Target, an NTF2-related export protein from a flowering plant: MAETNKGRSEEEVARAFVNHYYHLFDNDRSSLSTLYNPTSLLTFEGQKIYGVEDIFNKLKQLPFDQCRHLISTVDSQPSSMAGGCGGILVFVSGSIQLHGEDHPLRFSQTFHLVPLPQGSFFIQNEMFRLNYG

Starting nanobody: EVQLVESGGGLVQAGGSLRLSCAASGRTSSINNMGWFRQAPGKERTFVARIFFVGDYIYYADSVKGRFTISRDNAKNTVYLQMNSLKPEDTAIYYCAAVLLENFVGGLDYWGQGTQVTVSS

A model of the two together, with the target as the first chain:
Amino acid sequence: MAETNKGRSEEEVARAFVNHYYHLFDNDRSSLSTLYNPTSLLTFEGQKIYGVEDIFNKLKQLPFDQCRHLISTVDSQPSSMAGGCGGILVFVSGSIQLHGEDHPLRFSQTFHLVPLPQGSFFIQNEMFRLNYG
Amino acid sequence: EVQLVESGGGLVQAGGSLRLSCAASGRTSSINNMGWFRQAPGKERTFVARIFFVGDYIYYADSVKGRFTISRDNAKNTVYLQMNSLKPEDTAIYYCAAVLLENFVGGLDYWGQGTQVTVSS
Repeated sequence: MAETNKGRSEEEVARAFVNHYYHLFDNDRSSLSTLYNPTSLLTFEGQKIYGVEDIFNKLKQLPFDQCRHLISTVDSQPSSMAGGCGGILVFVSGSIQLHGEDHPLRFSQTFHLVPLPQGSFFIQNEMFRLNYG
Repeated sequence: EVQLVESGGGLVQAGGSLRLSCAASGRTSSINNMGWFRQAPGKERTFVARIFFVGDYIYYADSVKGRFTISRDNAKNTVYLQMNSLKPEDTAIYYCAAVLLENFVGGLDYWGQGTQVTVSS
């Protein structure tokens, strides 16, 4: 009973975050900056991008106009360590449907969500990769 | 909707202890974290403590670290604030607050009505 509730709790936060993130990405990309902090790090196809301003600029410039993310898998687990900072690791896989394209792009994406004292989570670490196949 | 009801406030002498409770009802499965804030007369409301329901991550204001302990009873959707070594400057109305899972911009989604804590010297 208690184990089921804890597992569902992390999964619920992860799914709520994934729904929110991709809704913003697909419909209001400029608002994504609110999910990052100055300490955030994005690795996009191997390129490391530091800090909320540079991350936002990278995401805004992506050629994913009028895209729709179709999520296939959402996995999550705690990132807690004895006595250390914790959070939620989130793994996402799915496809990106671009307007006017017949073939969707396959992708994998990870997030490390870290709780803030004011009651929200932010993206401390993120990795994104297109999956060519 | 979520409703929050605080209890446990009262009058206590300096050096004493009180335990506040905040019971949540309604759509409680949507709550991500709960916390305590306080407001002294003529002052702004300030943060005291917060506990996330995922991972039990806990934060305290510097002024209460080591004296106050926040905890929760997951089965009852109730959060507690154990206040020890109370000082006159702890006198305030204590408010319980909750943040929903869908709140990623910050701020607080629900507040209780508050419970008075008065610490006499």

The site on the target spans a helical face (including Val13, Ala16, Phe17 and His20), the loop from Lys6 to Ser9, the stretch from Gly86 to Ile88, and a hairpin from Pro115 to Phe121. All structures and binding outcomes here are computed estimates, and none has been measured.

Residues are numbered sequentially along each chain, not by an antibody scheme. Every change is made in the nanobody, and each design is compared with its parent, the best design so far.

## Design 1

What does Asn32→Ser/Asn33→Val do in CDR1?

Prediction: The pair is expected to reduce affinity sharply, and no reliable pose emerges. In the parent, Asn32 only grazes the target, while Asn33 hydrogen-bonds to the backbone of target Gly119. Valine's side chain cannot make that bond, but either change could be responsible. Both are dropped.

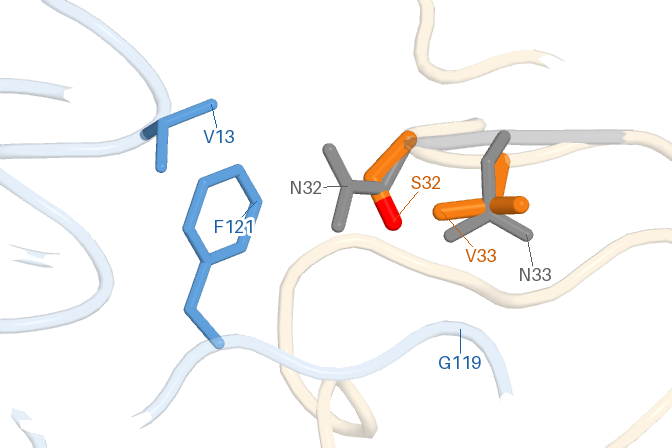
Asn32→Ser/Asn33→Val near target Val13, Gly119 and Phe121, with old side chains gray, new ones orange and target residues blue. These views use one predicted model apiece and draw its polar contacts as dashes; some don't hold up in repeat predictions, and the text doesn't count them.

## Design 2

Does Ser29→Thr in CDR1 make a difference?

Prediction: The change is predicted to be neutral. Ser29 has no consistent contact, whereas Thr29 hydrogen-bonds through its backbone to target Arg8. That bond needs no particular side chain and brings no evident gain, so serine stays.

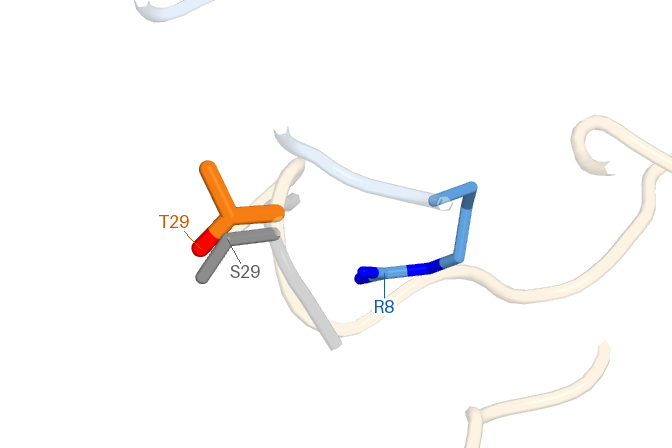
Ser29→Thr beside target Arg8.

## Design 3

How does CDR2 take Phe52→Leu/Tyr57→Val?

Prediction: Together they are predicted to destabilize the complex severely, leaving its pose uncertain. Phe52 normally lies against target Pro115, Gly119 and Phe121, and Tyr57 touches Gly86 and Pro115 while hydrogen-bonding to the Gly87 backbone. Smaller aliphatic groups probably cover this surface poorly, though their effects cannot be separated. The parent is kept.

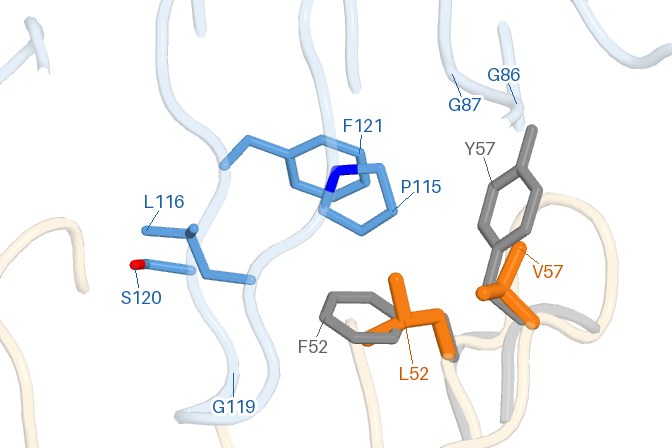
Phe52→Leu/Tyr57→Val with target Gly86, Gly87, Pro115 and Phe121.

## Design 4

What follows from Tyr59→Phe in CDR2?

Prediction: This change is predicted to strengthen binding. Tyr59 hydrogen-bonds to the backbone of target Pro115 and rests on Leu116 and Pro117. Phe59 gives up the bond and packs against all of these, while the nanobody's Phe52 gains contact with target Ser120. A nonpolar ring seems to suit this proline-rich patch better. Phe59 is carried forward.

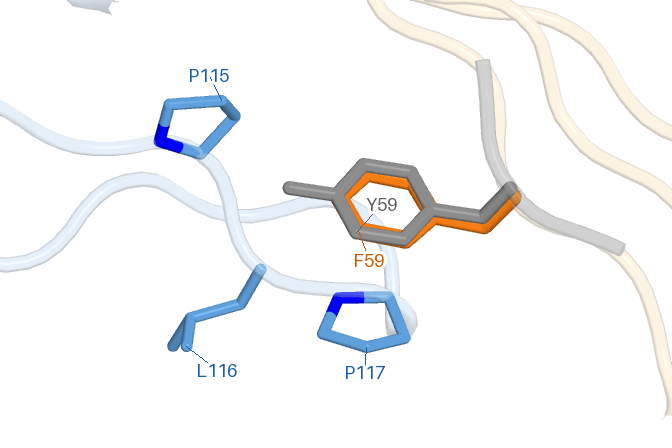
Tyr59→Phe against target Pro115, Leu116 and Pro117.

## Design 5

What happens with Arg50→Lys in CDR2?

Prediction: Binding is predicted to weaken greatly, although the charge is preserved. Arg50 hydrogen-bonds to the backbone of target Pro117 and Gln118 and lies along Gln118 and Gly119. Lysine bonds to Pro117 and Gly119 but leaves Gln118, and the nanobody's Phe52 loses Gly119. Arginine's broad, flat guanidinium group probably fits the hairpin tip better, and it is retained.

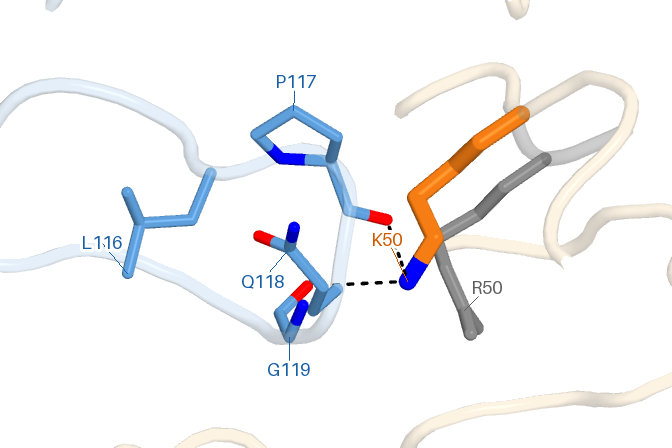
Arg50→Lys at target Pro117, Gln118 and Gly119.

## Design 6

What is the effect of Tyr57→Leu in CDR2?

Prediction: Leucine is predicted to be deleterious. It still touches target Gly86 and Pro115 but loses tyrosine's packing and backbone hydrogen bond at Gly87. Exposed backbone in this glycine-rich stretch may call for a polar partner. Tyr57 remains.

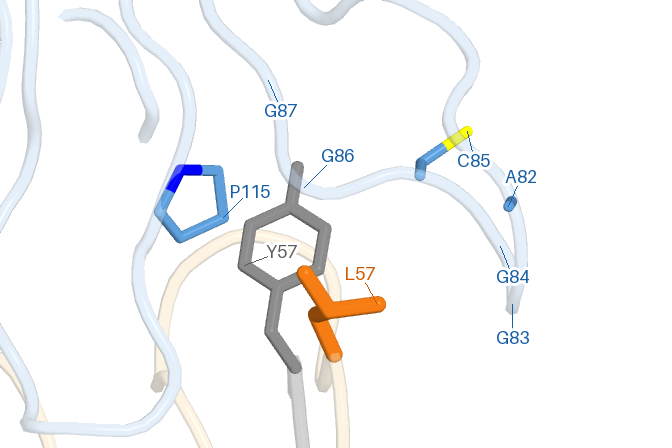
Tyr57→Leu near target Gly86, Gly87 and Pro115.

## Design 7

How does Phe52→Thr in CDR2 fare?

Prediction: A steep fall in affinity is expected, with no dependable pose. The parent's ring spans the target hairpin, touching Pro115, Leu116, Gly119, Ser120 and Phe121. Small, polar threonine presumably cannot fill that space, and the change is discarded.

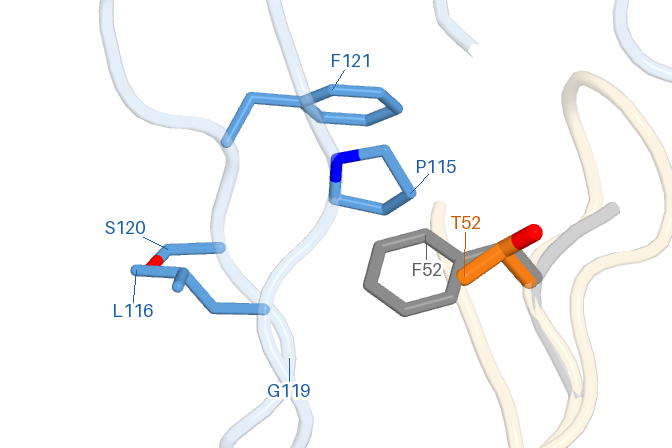
Phe52→Thr facing target Pro115, Gly119 and Phe121.

## Design 8

And what of Phe59→Val in CDR2?

Prediction: Valine is predicted to weaken binding. Of the target's Pro115, Leu116 and Pro117, it reaches only the last. The nanobody's Phe52 also loses target Leu116 and Ser120, and its Val54 loses target Val13. Valine appears too short for this patch, so Phe59 stays.

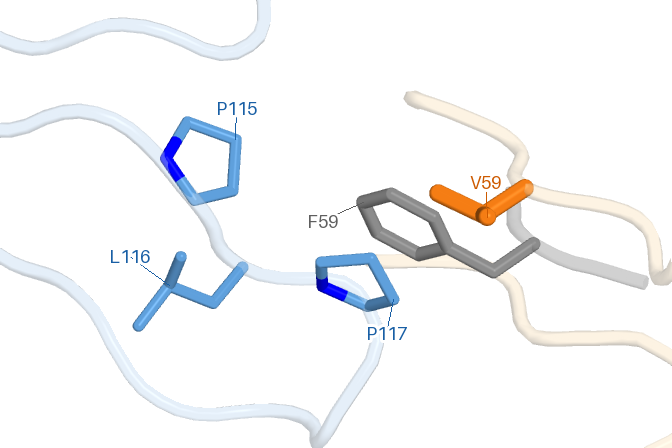
Phe59→Val beside target Pro115, Leu116 and Pro117.

## Design 9

What comes of Phe52→Leu/Val54→Asp in CDR2?

Prediction: The combination is predicted to be highly deleterious and yields no trustworthy pose. It removes the ring from the hairpin and replaces a valine that touches target Arg8, Glu10, Val13 and Ile88. Aspartate could be repelled by Glu10 or poorly solvated beside the nonpolar residues, but neither change is tested alone. The parent stands.

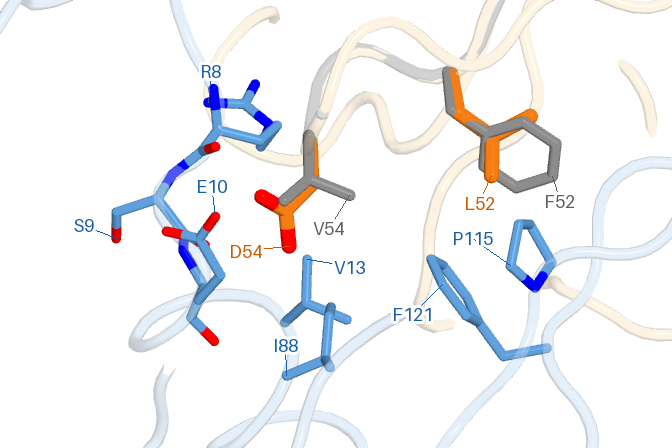
Phe52→Leu/Val54→Asp with target Glu10, Val13, Ile88 and Phe121.

## Design 10

What does Leu101→Pro do in CDR3?

Prediction: Proline is predicted to destabilize the complex greatly, and the nanobody cannot be placed with confidence. Leu101 packs against target Arg8, Val13 and Ala16. Proline has less reach and restricts the backbone, so it may both lose this packing and distort the loop. Leucine is kept.

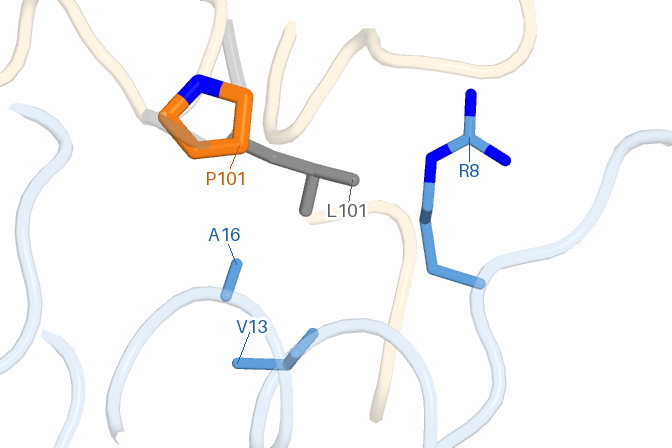
Leu101→Pro near target Arg8, Val13 and Ala16.

## Design 11

How does the complex respond to Phe104→Val in CDR3?

Prediction: The change is expected to enhance affinity. Phe104 sits on the target helix at Ala16, Phe17 and His20. With valine the pose shifts, and residue 104 packs on target Phe121 and forms a backbone-to-backbone hydrogen bond with it. The nanobody's Val105 takes over target Phe17 and its Val99 reaches Gly119, though some contacts elsewhere are lost. The smaller side chain may let CDR3 settle against the strand. This design becomes the parent.

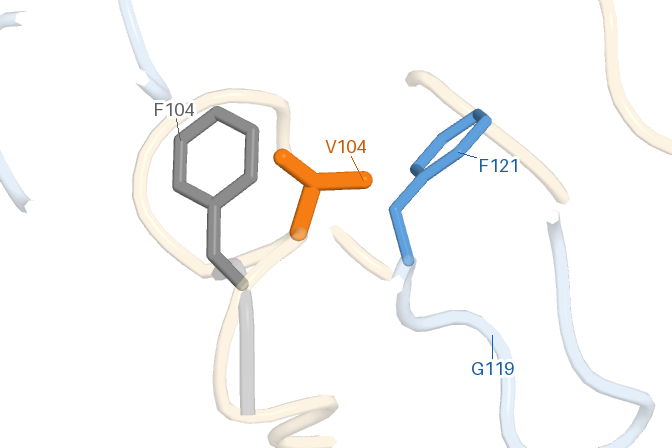
Phe104→Val by target Gly119 and Phe121.

## Design 12

Does Tyr57→Thr in CDR2 alter the picture?

Prediction: Affinity is expected to stay about the same. Threonine gives up tyrosine's contacts with target Gly87 and Pro115 but hydrogen-bonds to the Gly86 backbone. Given the leucine result in an earlier parent, a bond to this stretch may matter more than bulk. Tyr57 is retained.

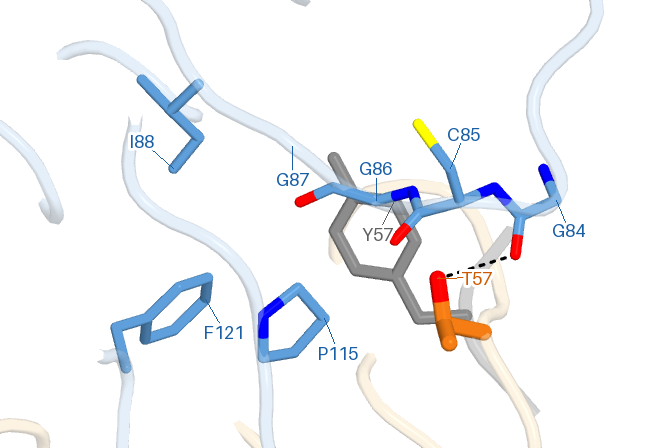
Tyr57→Thr near target Gly86, Gly87 and Pro115.

## Design 13

What results from Leu101→Ser in CDR3?

Prediction: Serine is predicted to weaken binding substantially. Leucine here covers target Gly7, Glu12, Val13 and Ala16, whereas serine, in a shifted pose, holds only Glu12. Its new hydrogen bond to that residue apparently cannot repay the lost nonpolar packing. The parent is unchanged.

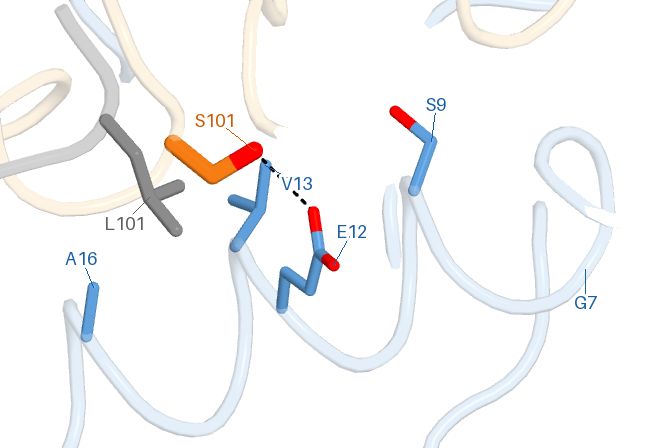
Leu101→Ser with target Glu12, Val13 and Ala16.

## Design 14

Where does Phe59→Ile in CDR2 lead?

Prediction: Isoleucine is predicted to be neutral. It loses target Pro115 but, unlike valine, keeps Leu116 as well as Pro117. The nanobody's Tyr57 also gains contacts with target Ala82, Gly83 and Gly84, which may compensate. Enough nonpolar reach seems to matter more than aromaticity. With no gain, Phe59 remains.

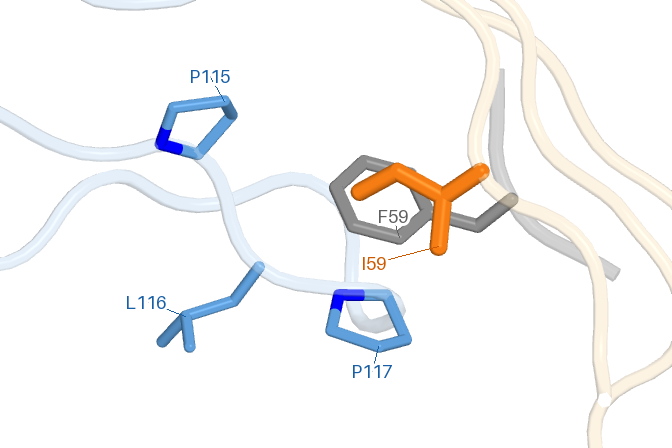
Phe59→Ile against target Pro115, Leu116 and Pro117.

## Design 15

How does Arg50→Leu in CDR2 play out?

Prediction: A large loss of affinity is expected. Leucine touches target Pro117 but cannot reproduce arginine's hydrogen bond to its backbone, and it loses Gln118 and Gly119. New contacts between the nanobody and target Arg8 do not make up for this. As with lysine, arginine's shape and bonding seem hard to replace, and it stays.

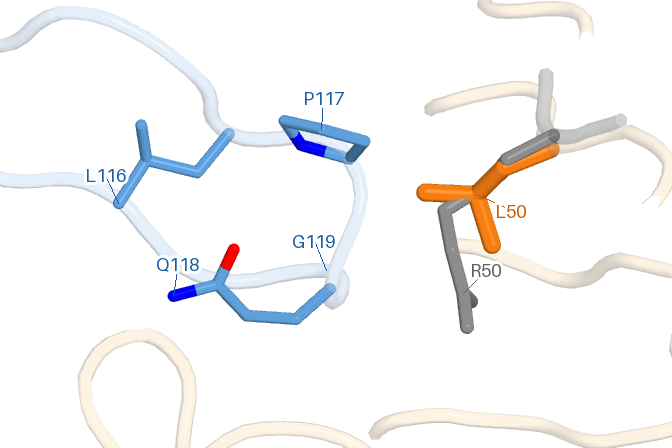
Arg50→Leu at target Pro117, Gln118 and Gly119.

## Design 16

What does Asn33→Ser/Gly106→Thr do across CDR1 and CDR3?

Prediction: The pair is predicted to be beneficial. Ser33 loses asparagine's hydrogen bond to target Gly119 and only brushes it. Thr106 lightly touches target Ser120, where glycine had no lasting contact. Elsewhere, the backbones of nanobody Ser29 and Phe53 bond to target Arg8, and framework Arg72 bonds to the backbone of target Lys6. The local contacts do not explain the gain, and the effect may be indirect. Both changes are carried forward.

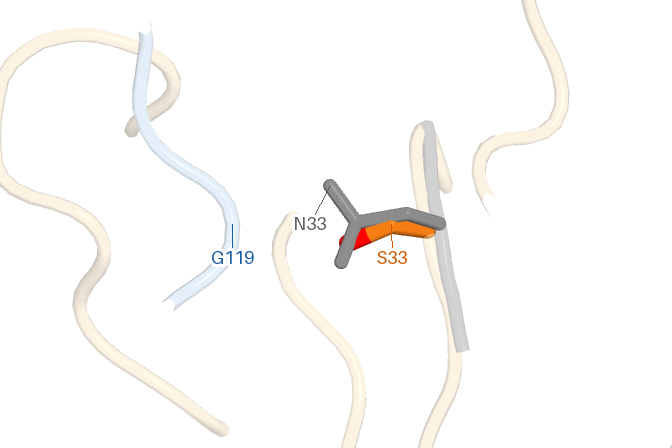
Asn33→Ser, one of the paired changes, beside target Gly119.

## Design 17

What about Phe59→Leu/Val104→Ser, in CDR2 and CDR3?

Prediction: These changes are predicted to destabilize the complex markedly. Leu59 loses target Pro115, and Ser104 keeps the backbone bond to target Phe121 but no longer packs on it. The nanobody's Tyr57 also lets go of target Gly87. Since isoleucine was tolerated at 59, Ser104 is the likelier cause, though it is not isolated. Neither is adopted.

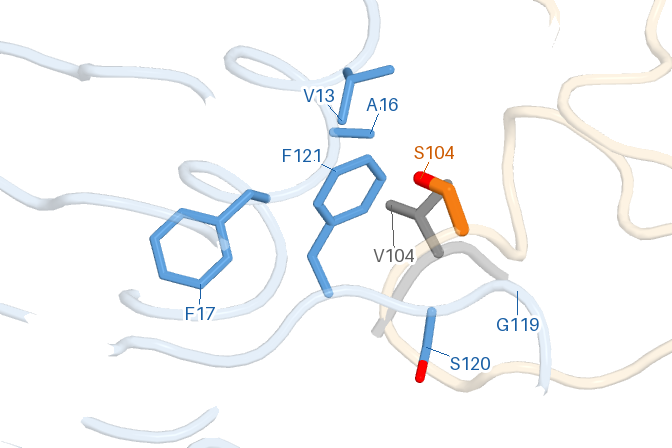
Val104→Ser, one of the paired changes, near target Phe17, Ser120 and Phe121.

## Design 18

What happens when Ser33→Asn restores the original CDR1 residue?

Prediction: The reversal is predicted to be neutral. Asn33 regains its hydrogen bond to the backbone of target Gly119, while the nanobody's bonds to the Lys6 to Arg8 loop rearrange. Either residue therefore seems acceptable, which points to Thr106 as the source of the gain in Design 16. The parent keeps Ser33.

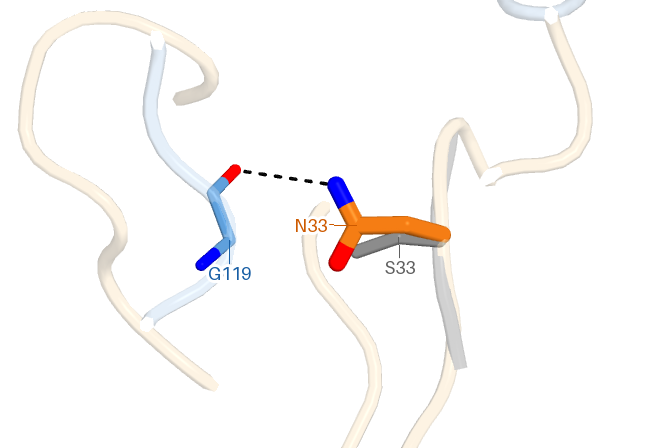
Ser33→Asn beside target Gly119.

## The resulting nanobody

Design 16 is the best overall, carrying Asn33→Ser/Tyr59→Phe/Phe104→Val/Gly106→Thr. It is predicted to bind far more strongly than the starting nanobody, with a confidently modelled interface.

Its sequence: EVQLVESGGGLVQAGGSLRLSCAASGRTSSINSMGWFRQAPGKERTFVARIFFVGDYIFYADSVKGRFTISRDNAKNTVYLQMNSLKPEDTAIYYCAAVLLENVVTGLDYWGQGTQVTVSS

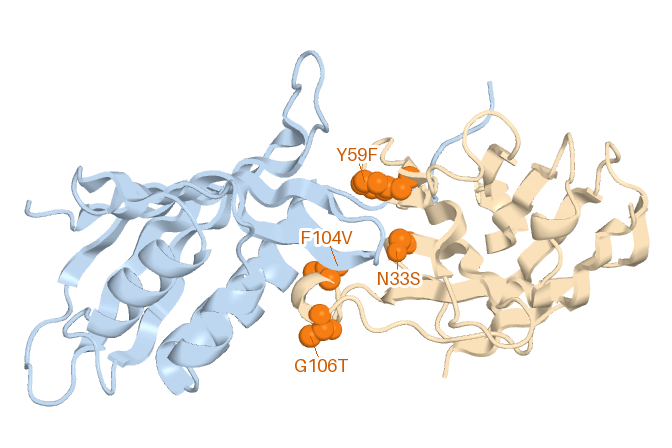
The final complex, with the target pale blue, the nanobody pale orange and the side chains that differ from the start shown as orange spheres.

## What does this target want from a binder?

The predictions favor a close grip on the target's Pro115 to Phe121 hairpin. On the nanobody, that means arginine at 50 to bond with the backbone at the tip, phenylalanine at 52 to span the hairpin, and a sizeable nonpolar residue, phenylalanine or isoleucine, at 59. Position 57 does best with a side chain that can hydrogen-bond to the backbone of target Gly86 or Gly87, such as tyrosine or threonine.

In CDR3, they favor leucine at 101 against the target helix and a compact valine at 104 against target Phe121, with Val105 covering target Phe17, His20 and Leu35. Threonine at 106 appears helpful for reasons the contacts leave unclear. CDR1 accepts serine or threonine at 29 and serine or asparagine at 33.

The predictions argue against lysine or leucine at 50, threonine at 52, leucine at 57, valine at 59, and proline or serine at 101. Ser32, Val33, Leu52, Asp54, Val57, Leu59 and Ser104 fare badly in pairs, so their individual costs remain uncertain. Across this site, a new hydrogen bond is a poor reason to give up close nonpolar packing.